Researcher: The target is a YbjN domain-containing protein from a Chloroflexota bacterium, and the site is a set of strands with their adjoining loops.

Its sequence: MSKLDPFLEHLRFLGYEVQPDEQYVRAYHPTRWNLLVREFRGGVLFTTFLGGSAYAKQHPEAYLALINALNRGATVARFYADKDNDLVMEAYWPGPYDRESFAQFMDLWDEDTREHLVQQRDAPRFFE

The starting nanobody: EVQLQESGGGLVQAGGSLRLSCAASGSISRYFEVGWYRQAPGKQREVVAVIVKGVGASYVDSVKGRFTISRDNAKNTVYLQMNSLKPEDTAVYYCNVHKFSVVEGEEWGKGTLVTVSS

Here is the predicted structure of the unmutated complex.
């Protein structure tokens, strides 16, 4: 049994379609961010991406200010621009699976990555 | 939305090699997931290989060490190098690209037939 199995069953309960691959798991949802799920340093790493626009490339200081604001407001997620100027949204679960704690984690993840992002007035300019 | 065109399929003897190409009608740089899937007659479509941004390539066990997926964003093309082909690899091969973070960001090619004769 994989360490990921209870997390994947919880994601299925939330409506994710889960597709395990050799090194990672792809999880798809009709209304939530799709997720890349991996074992990492004894825990579980959850990652998704949002494409950086031409505007983001042309305005790096404003883009970094947006990313800083997202990090300041976040509870469980972290945000950074990668070498291609794409936004990485990522959170790490260090401990074993626990149903109630993981449910809270997923709620906070959705708040950090979706609700807080839409609250940023200039955010649409920076993403494709 | 991009349109995908596969090429490079055909008939090959067991032990041979083929290189599949998937040309996109536009930029694929924002498609963070690319992959090759296959469907043999009477079987369900199965994943063969995928690349996801940040983590690299993953393969189904039956093709590990024989197949290599790659992408060239400058040419808007995804490739599948298939070596040491076996009759069991006979299938229609489909290219897939996905933006990953959005539900409606997926596109499929029309498929290319690969037949491996013994």
């Amino acid at each position: 049994m994989s360490k990921l199995d209870p997390f994947l069953e919880h994601l299925r309960f939330l409506g994710y379609e889960v597709q395990p691959d050799e090194q990672y798991v792809r999880a798809y949802h009709p209304t939530r961010w799709n997720l890349l799920v991996r074992e990492f340093r004894g825990g579980v790493l959850f990652t998704t991406f949002l494409g950086g626009s031409a505007y983001a490339k042309q305005h790096p200081e404003a883009y970094l200010a947006l990313i800083n604001a997202l990090n300041r407001g976040a509870t469980v997620a972290r945000f950074y621009a990668d070498k291609d100027n794409d936004l990485v949204m990522e959170a790490y679960w260090p401990g074993p699976y626990d149903r109630e704690s993981f449910a809270q984690f997923m709620d906070l993840w959705d708040e950090d990555t979706r609700e807080h992002l839409v609250q940023q007035r200039d955010a649409p300019r920076f993403f494709e | 939305e991009v349109q995908l065109q596969e090429s490079g399929g055909g008939l090959v003897q067991a032990g041979g090699s083929l290189r599949l190409s998937c040309a996109a009608s536009g930029s694929i740089s924002r498609y963070f997931e690319v992959g090759w899937y296959r469907q043999a007659p009477g079987k369900q479509r199965e994943v063969v290989a995928v690349i996801v941004k940040g983590v690299g390539a993953s393969y189904v066990d039956s093709v590990k060490g024989r197949f290599t997926i790659s992408r060239d964003n400058a040419k808007n093309t995804v490739y599948l190098q298939m070596n040491s082909l076996k009759p069991e690899d006979t299938a229609v091969y489909y290219c897939n690209v996905h933006k990953f973070s959005v539900v409606e960001g997926e596109e499929w090619g029309k498929g290319t037939l690969v037949t491996v004769s013994s």

Modeller: Structures and binding outcomes here are all predictions, as none of these nanobodies has been made or assayed. Numbering is sequential along each chain, not an antibody scheme. Each variant modifies the template, the best design so far. Swapped residues are the binder's, and their contact partners are the target's.

Researcher: What does V52Q+G56I do? In CDR2, V52 rests against target Y24, R26 and L36, and G56's backbone hydrogen-bonds to Y24.

Modeller: The modelled interface deteriorates sharply, with no reliable placement of the nanobody. Burying a polar glutamine or crowding the glycine's position could be responsible.

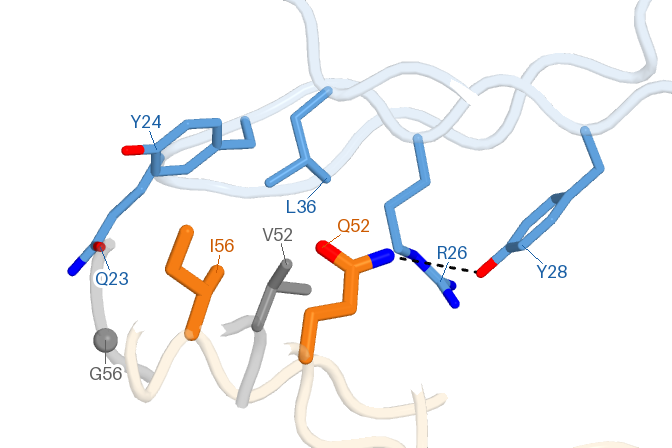
V52Q+G56I near target Y24, R26 and L36, with old side chains gray, new ones orange and target residues blue. Here and below, any dashes link polar atoms that lie close in one sampled model; the text counts only contacts that most of the models share.

Researcher: And F32D+V50P+V102L? CDR1's F32 contacts target F49, L50, G51 and D86, V50 meets Y24 and R26, and CDR3's V102 grazes N34.

Modeller: It is predicted to destabilize the complex greatly, leaving the docking uncertain. Aspartate may repel target D86, and proline may disrupt V50's backbone hydrogen bond to Y24.

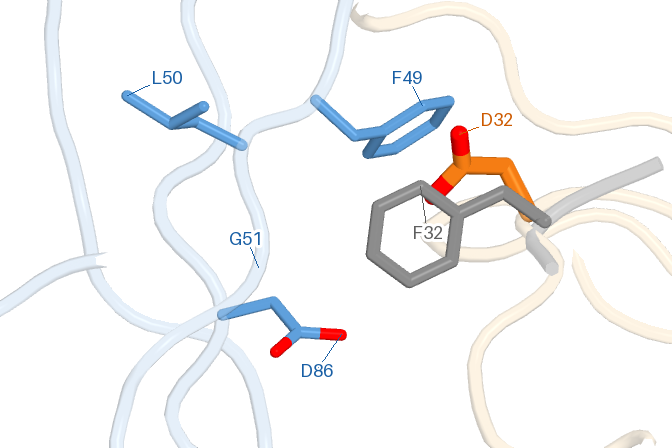
F32D beside target F49, L50, G51 and D86.

Researcher: What about E33S+K53R+Y59P? E33 bonds with target R26 and Y28, K53 salt-bridges D82, D84 and D86, and Y59's backbone bonds to E22.

Modeller: The modelled interface deteriorates badly, and no dependable arrangement emerges. Serine cannot form E33's salt bridge to R26, which may contribute.

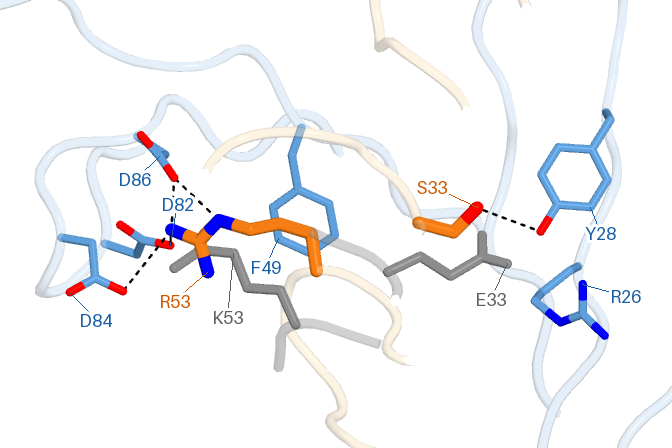
E33S+K53R with target R26, Y28, D82, D84 and D86.

Researcher: How does V55A+S101A fare? V55 touches target Y24, L36 and R38, while S101 meets W33 and hydrogen-bonds to F49's backbone.

Modeller: The modelled interface improves, making this the template. A55 keeps Y24 and L36, while A101 keeps W33 and pairs its backbone with N34's. Binder G54 gains a backbone bond to R38. Smaller side chains may let both loops settle in this template.

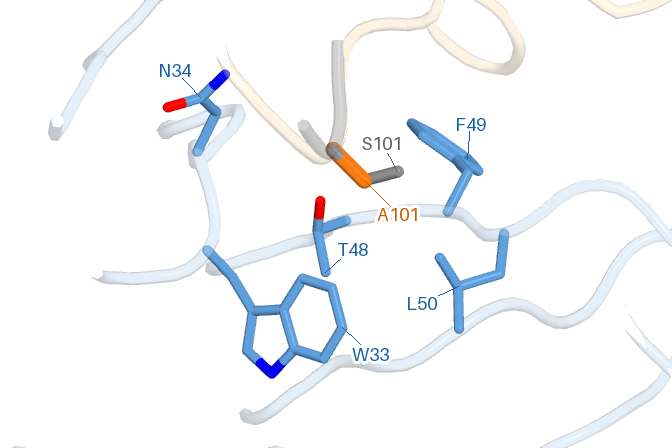
S101A near target W33, N34 and F49.

Researcher: Consider F32W+V50Y+K53M. F32 lies along target F49 to G51, V50 against Y24 and R26, and K53 among the aspartates.

Modeller: This is predicted to destabilize the complex severely. The nanobody shifts, with W32 reaching Y28 and N34, and Y50 bonding to D21. M53 still touches F49 and D86 but has no salt bridges. Added bulk and lost charge probably both matter.

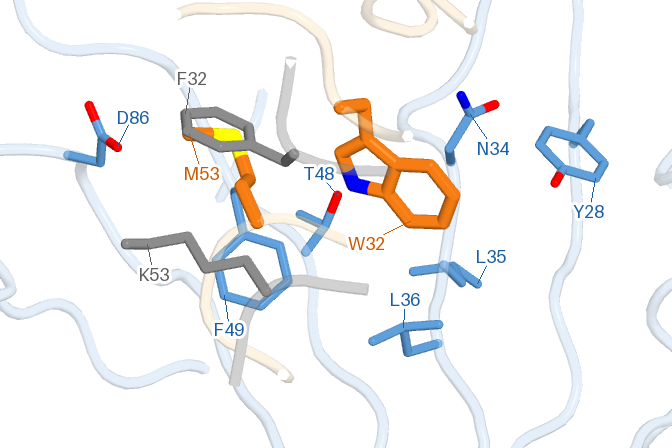
F32W+K53M with target Y28, N34, F49 and D86.

Researcher: And G54N+Y59T? The old residues make backbone hydrogen bonds to target R38 and E22, respectively.

Modeller: The modelled interface holds about steady, so the template stays. N54 only brushes D82, and T59 brushes E22. Both bonds disappear, suggesting neither is essential.

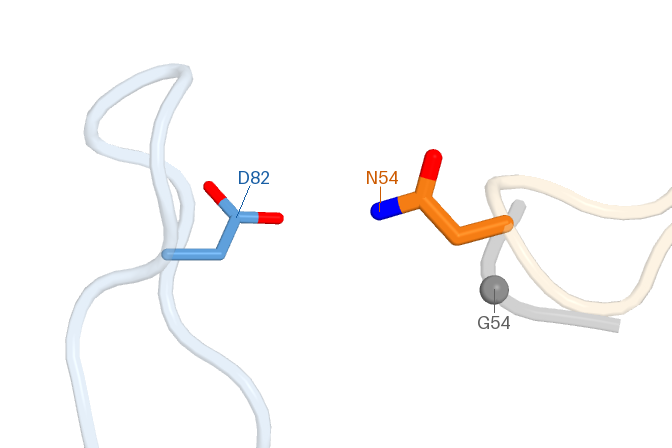
G54N beside target D82.

Researcher: What happens with F32A+H98N+F100Y? F32 covers target F49 to G51, H98 touches Y28, and F100 sits among R26, Y28, N34, L35, L36 and F49.

Modeller: Together they are predicted to stabilize the complex, and all enter the template. A32 retains F49, N98 retains Y28, and Y100 adds T48 and pairs backbones with N34. Trimming position 32 may help CDR3 seat itself, though no swap is isolated.

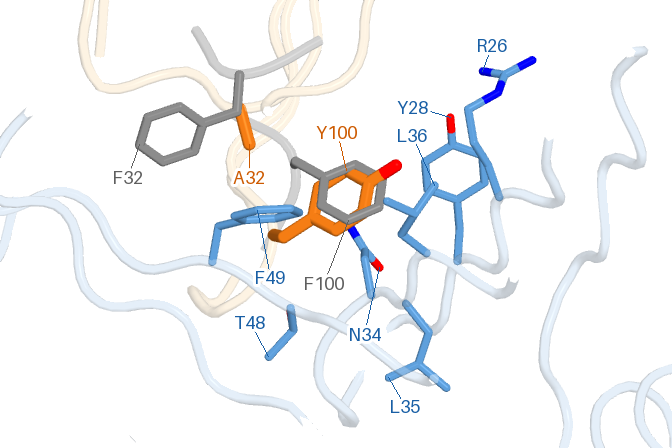
F32A+F100Y near target N34, L35, T48 and F49.

Researcher: Take K53R+N98M+V102Y. K53 bridges the target aspartates, N98 contacts Y28, and V102 skims W33 and L50.

Modeller: The modelled interface deteriorates steeply, with no trustworthy pose to inspect. Arginine preserves the charge, so the larger side chains may simply fit poorly.

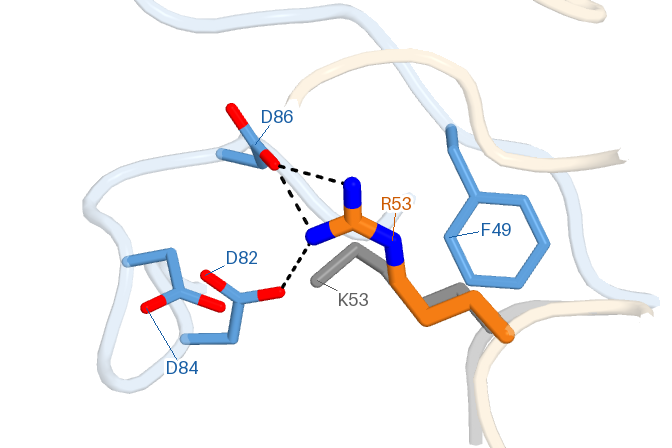
K53R with target F49, D82, D84 and D86.

Researcher: What of V102I+V103I? Both valines lightly touch target W33, and V102 also L50.

Modeller: The pair is predicted to destabilize the complex. I102 rests on W33 and I103 on P30, but binder K99 and Y100 lose their backbone bonds to N34. The extra packing may pull CDR3 out of register.

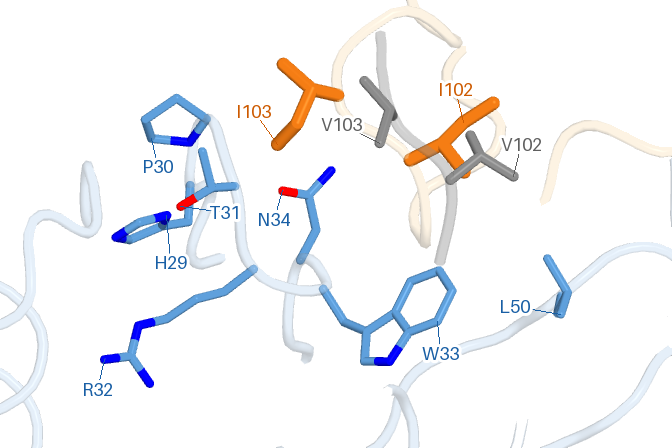
V102I+V103I near target P30, W33 and N34.

Researcher: And N98Q+Y100F? N98 leans on target Y28, while Y100 contacts N34 to L36, T48 and F49.

Modeller: Here the modelled interface deteriorates greatly. Q98 hardly reaches Y28, although F100 keeps similar packing. Binder Y37 and V50 lose hydrogen bonds to R26 and Y24, so small changes seem to spread across the interface.

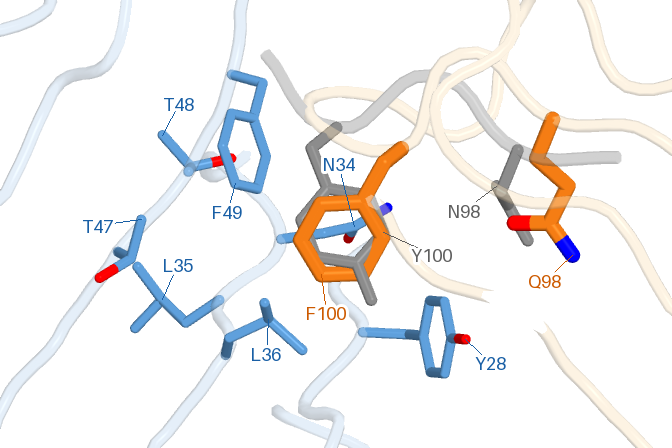
N98Q+Y100F with target Y28, N34 and F49.

Researcher: How about R30K+A55Y+G56S? R30 touches target G51 and salt-bridges E128, A55 meets Y24 and L36, and G56's backbone bonds to Y24.

Modeller: The modelled interface improves, and this variant becomes the template. K30 salt-bridges D86 and bonds to the backbones of G52 and D84. Y55 spreads over Q23, Y24, L36 and R38, hydrogen-bonding to R38, while S56 bonds to Q23. These gains plausibly outweigh backbone bonds lost by binder V50 and A57.

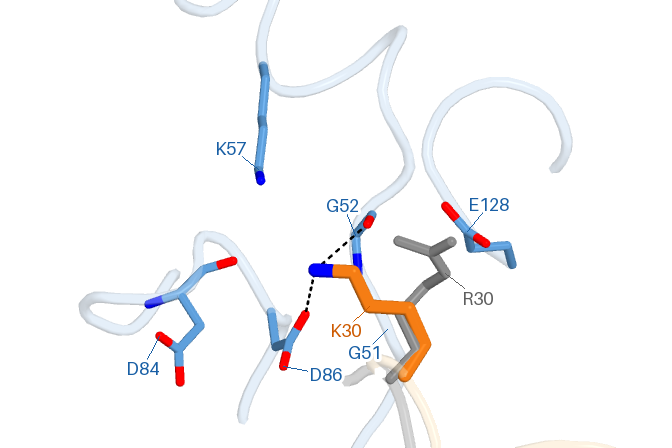
R30K near target G52, D84, D86 and E128.

Researcher: What does E33D+S58I do? E33 engages target R26 and Y28, and S58 hydrogen-bonds to D21, Q23 and Y24.

Modeller: It is predicted to destabilize the complex. D33 keeps the Y28 bond but seems too short to bridge to R26. I58 touches D21 and Y24 without hydrogen-bonding, probably a poor trade on this polar loop.

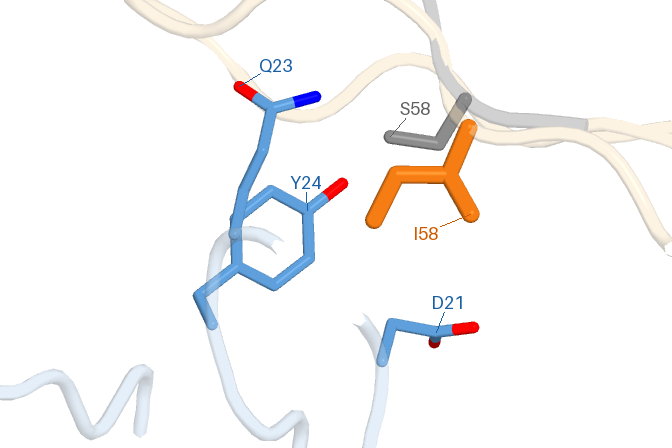
S58I beside target D21, Q23 and Y24.

Researcher: And Y100F+A101I? Y100 contacts target Y28, L35 and F49 and pairs backbones with N34. A101 touches W33 and L50 and pairs backbones with F49.

Modeller: The modelled interface deteriorates markedly. F100's backbone bond moves to T48 and I101's to N34, while binder K30 loses its D84 bond. Branched isoleucine may displace the loop.

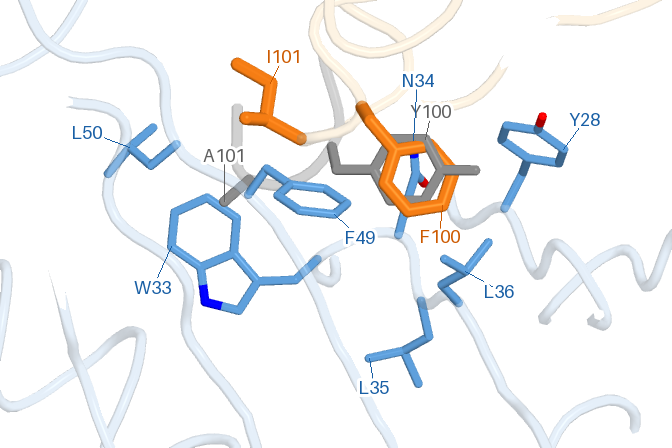
Y100F+A101I with target W33, N34 and F49.

Researcher: Consider S56P+Y100W+A101S. S56 bonds to target Q23, Y100 to N34, and A101 to F49.

Modeller: These are predicted to destabilize the complex strongly. P56 touches Q23 and bonds through its backbone to Y24. W100 still packs, but it and S101 lack the backbone pairings, perhaps because tryptophan is too large.

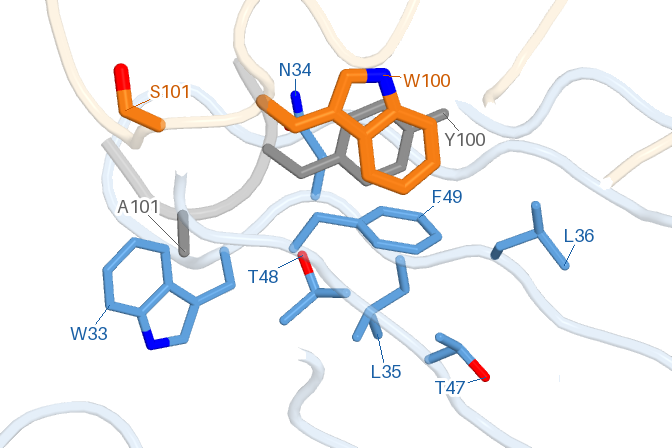
Y100W+A101S near target W33, N34 and F49.

Researcher: How does E33Y+V52Y+K53N fare? E33 salt-bridges target R26, V52 nestles among Y24, R26, L36 and F49, and K53 bridges the aspartates.

Modeller: The modelled interface deteriorates drastically, leaving the nanobody's position unresolved. Removing both charges while crowding in two tyrosines is a plausible cause.

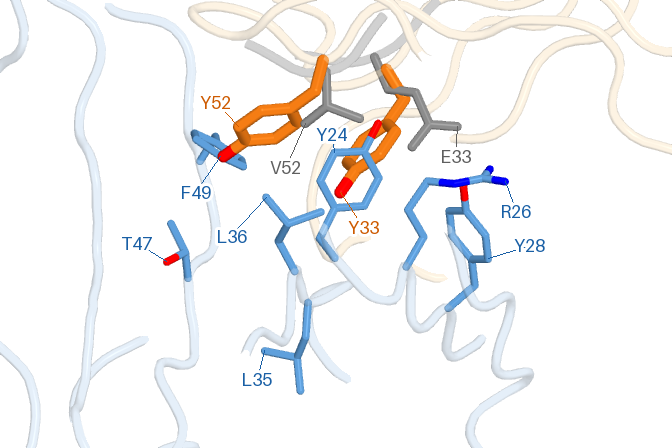
E33Y+V52Y, overlaid on the template's pose, with target Y24, R26, Y28 and F49.

Researcher: What about A32T+S58N+Y100F? A32 touches target F49, S58 bonds to D21, Q23 and Y24, and Y100 pairs with N34.

Modeller: With these, the modelled interface deteriorates heavily. T32 merely grazes D86, N58 exchanges Q23 for R26, and F100 leaves F49. Binder K30 loses its G52 and D84 bonds, possibly because threonine nudges CDR1.

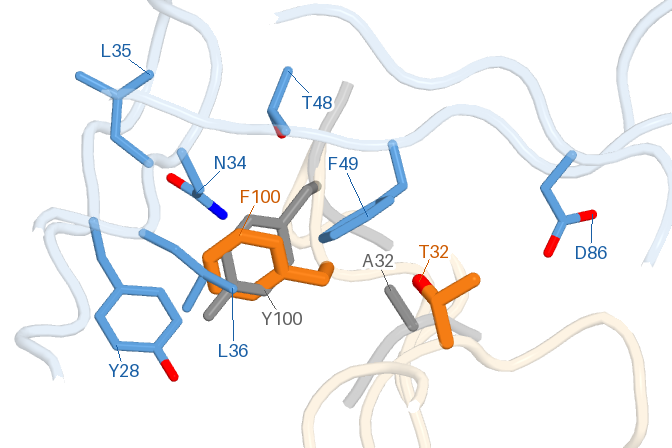
A32T+Y100F with target N34, F49 and D86.

Researcher: And Y55A+Y100W+A101S? Y55 covers target Q23, Y24, L36 and R38, while Y100 and A101 pair with N34 and F49.

Modeller: That is predicted to destabilize the complex greatly. A55 reaches only Y24, and W100 and S101 keep some packing but neither pairing. Weakening CDR2 and CDR3 together likely explains it.

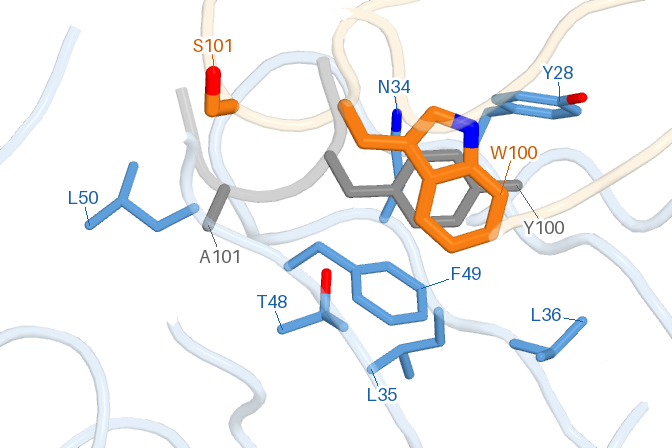
Y100W+A101S near target N34, F49 and L50.

Researcher: What does Y55W+S56A do? Y55 lies across target Y24 and L36 and hydrogen-bonds to R38, while S56 bonds to Q23.

Modeller: The modelled interface deteriorates sharply. W55 keeps most of the packing but not the R38 bond, and A56's backbone bonds to Y24 instead of Q23. The missing hydroxyls may be the cause.

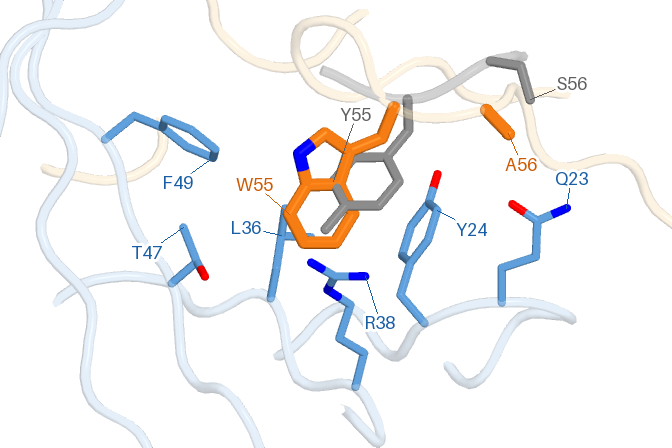
Y55W+S56A with target Q23, Y24, L36 and R38.

Researcher: Which design is best overall?

Modeller: The one carrying R30K+F32A+V55Y+G56S+H98N+F100Y+S101A, whose modelled interface improves greatly on the start and is confidently placed.

Its sequence: EVQLQESGGGLVQAGGSLRLSCAASGSISKYAEVGWYRQAPGKQREVVAVIVKGYSASYVDSVKGRFTISRDNAKNTVYLQMNSLKPEDTAVYYCNVNKYAVVEGEEWGKGTLVTVSS

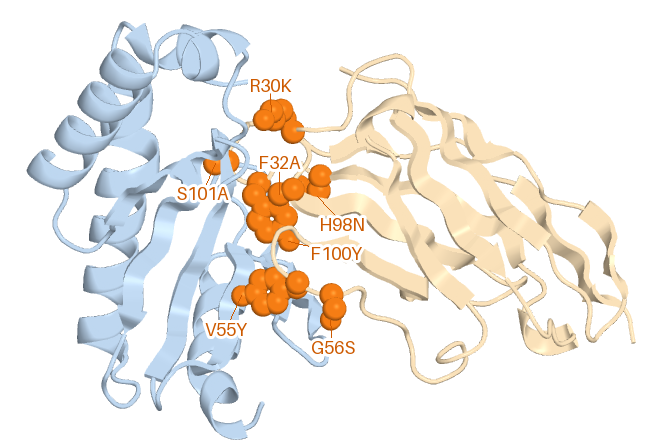
The whole final complex, with the target pale blue, the binder pale orange and side chains differing from the start as orange spheres.

Researcher: What does this target want from a binder?

Modeller: The predictions favor lysines at binder positions 30 and 53 facing the target's aspartates, and glutamate at 33 reaching target R26. In CDR2, they favor compact valines at 50 and 52, tyrosine at 55, and serines at 56 and 58 for the target's polar loop. Tyrosine at 100 and alanine at 101 pair backbones with target N34 and F49, alongside alanine at 32 and asparagine at 98. Since swaps come in groups, individual credit is uncertain, but the predictions argue against losing those charges or hydroxyls, or enlarging side chains at 50, 52 and 100 to 103.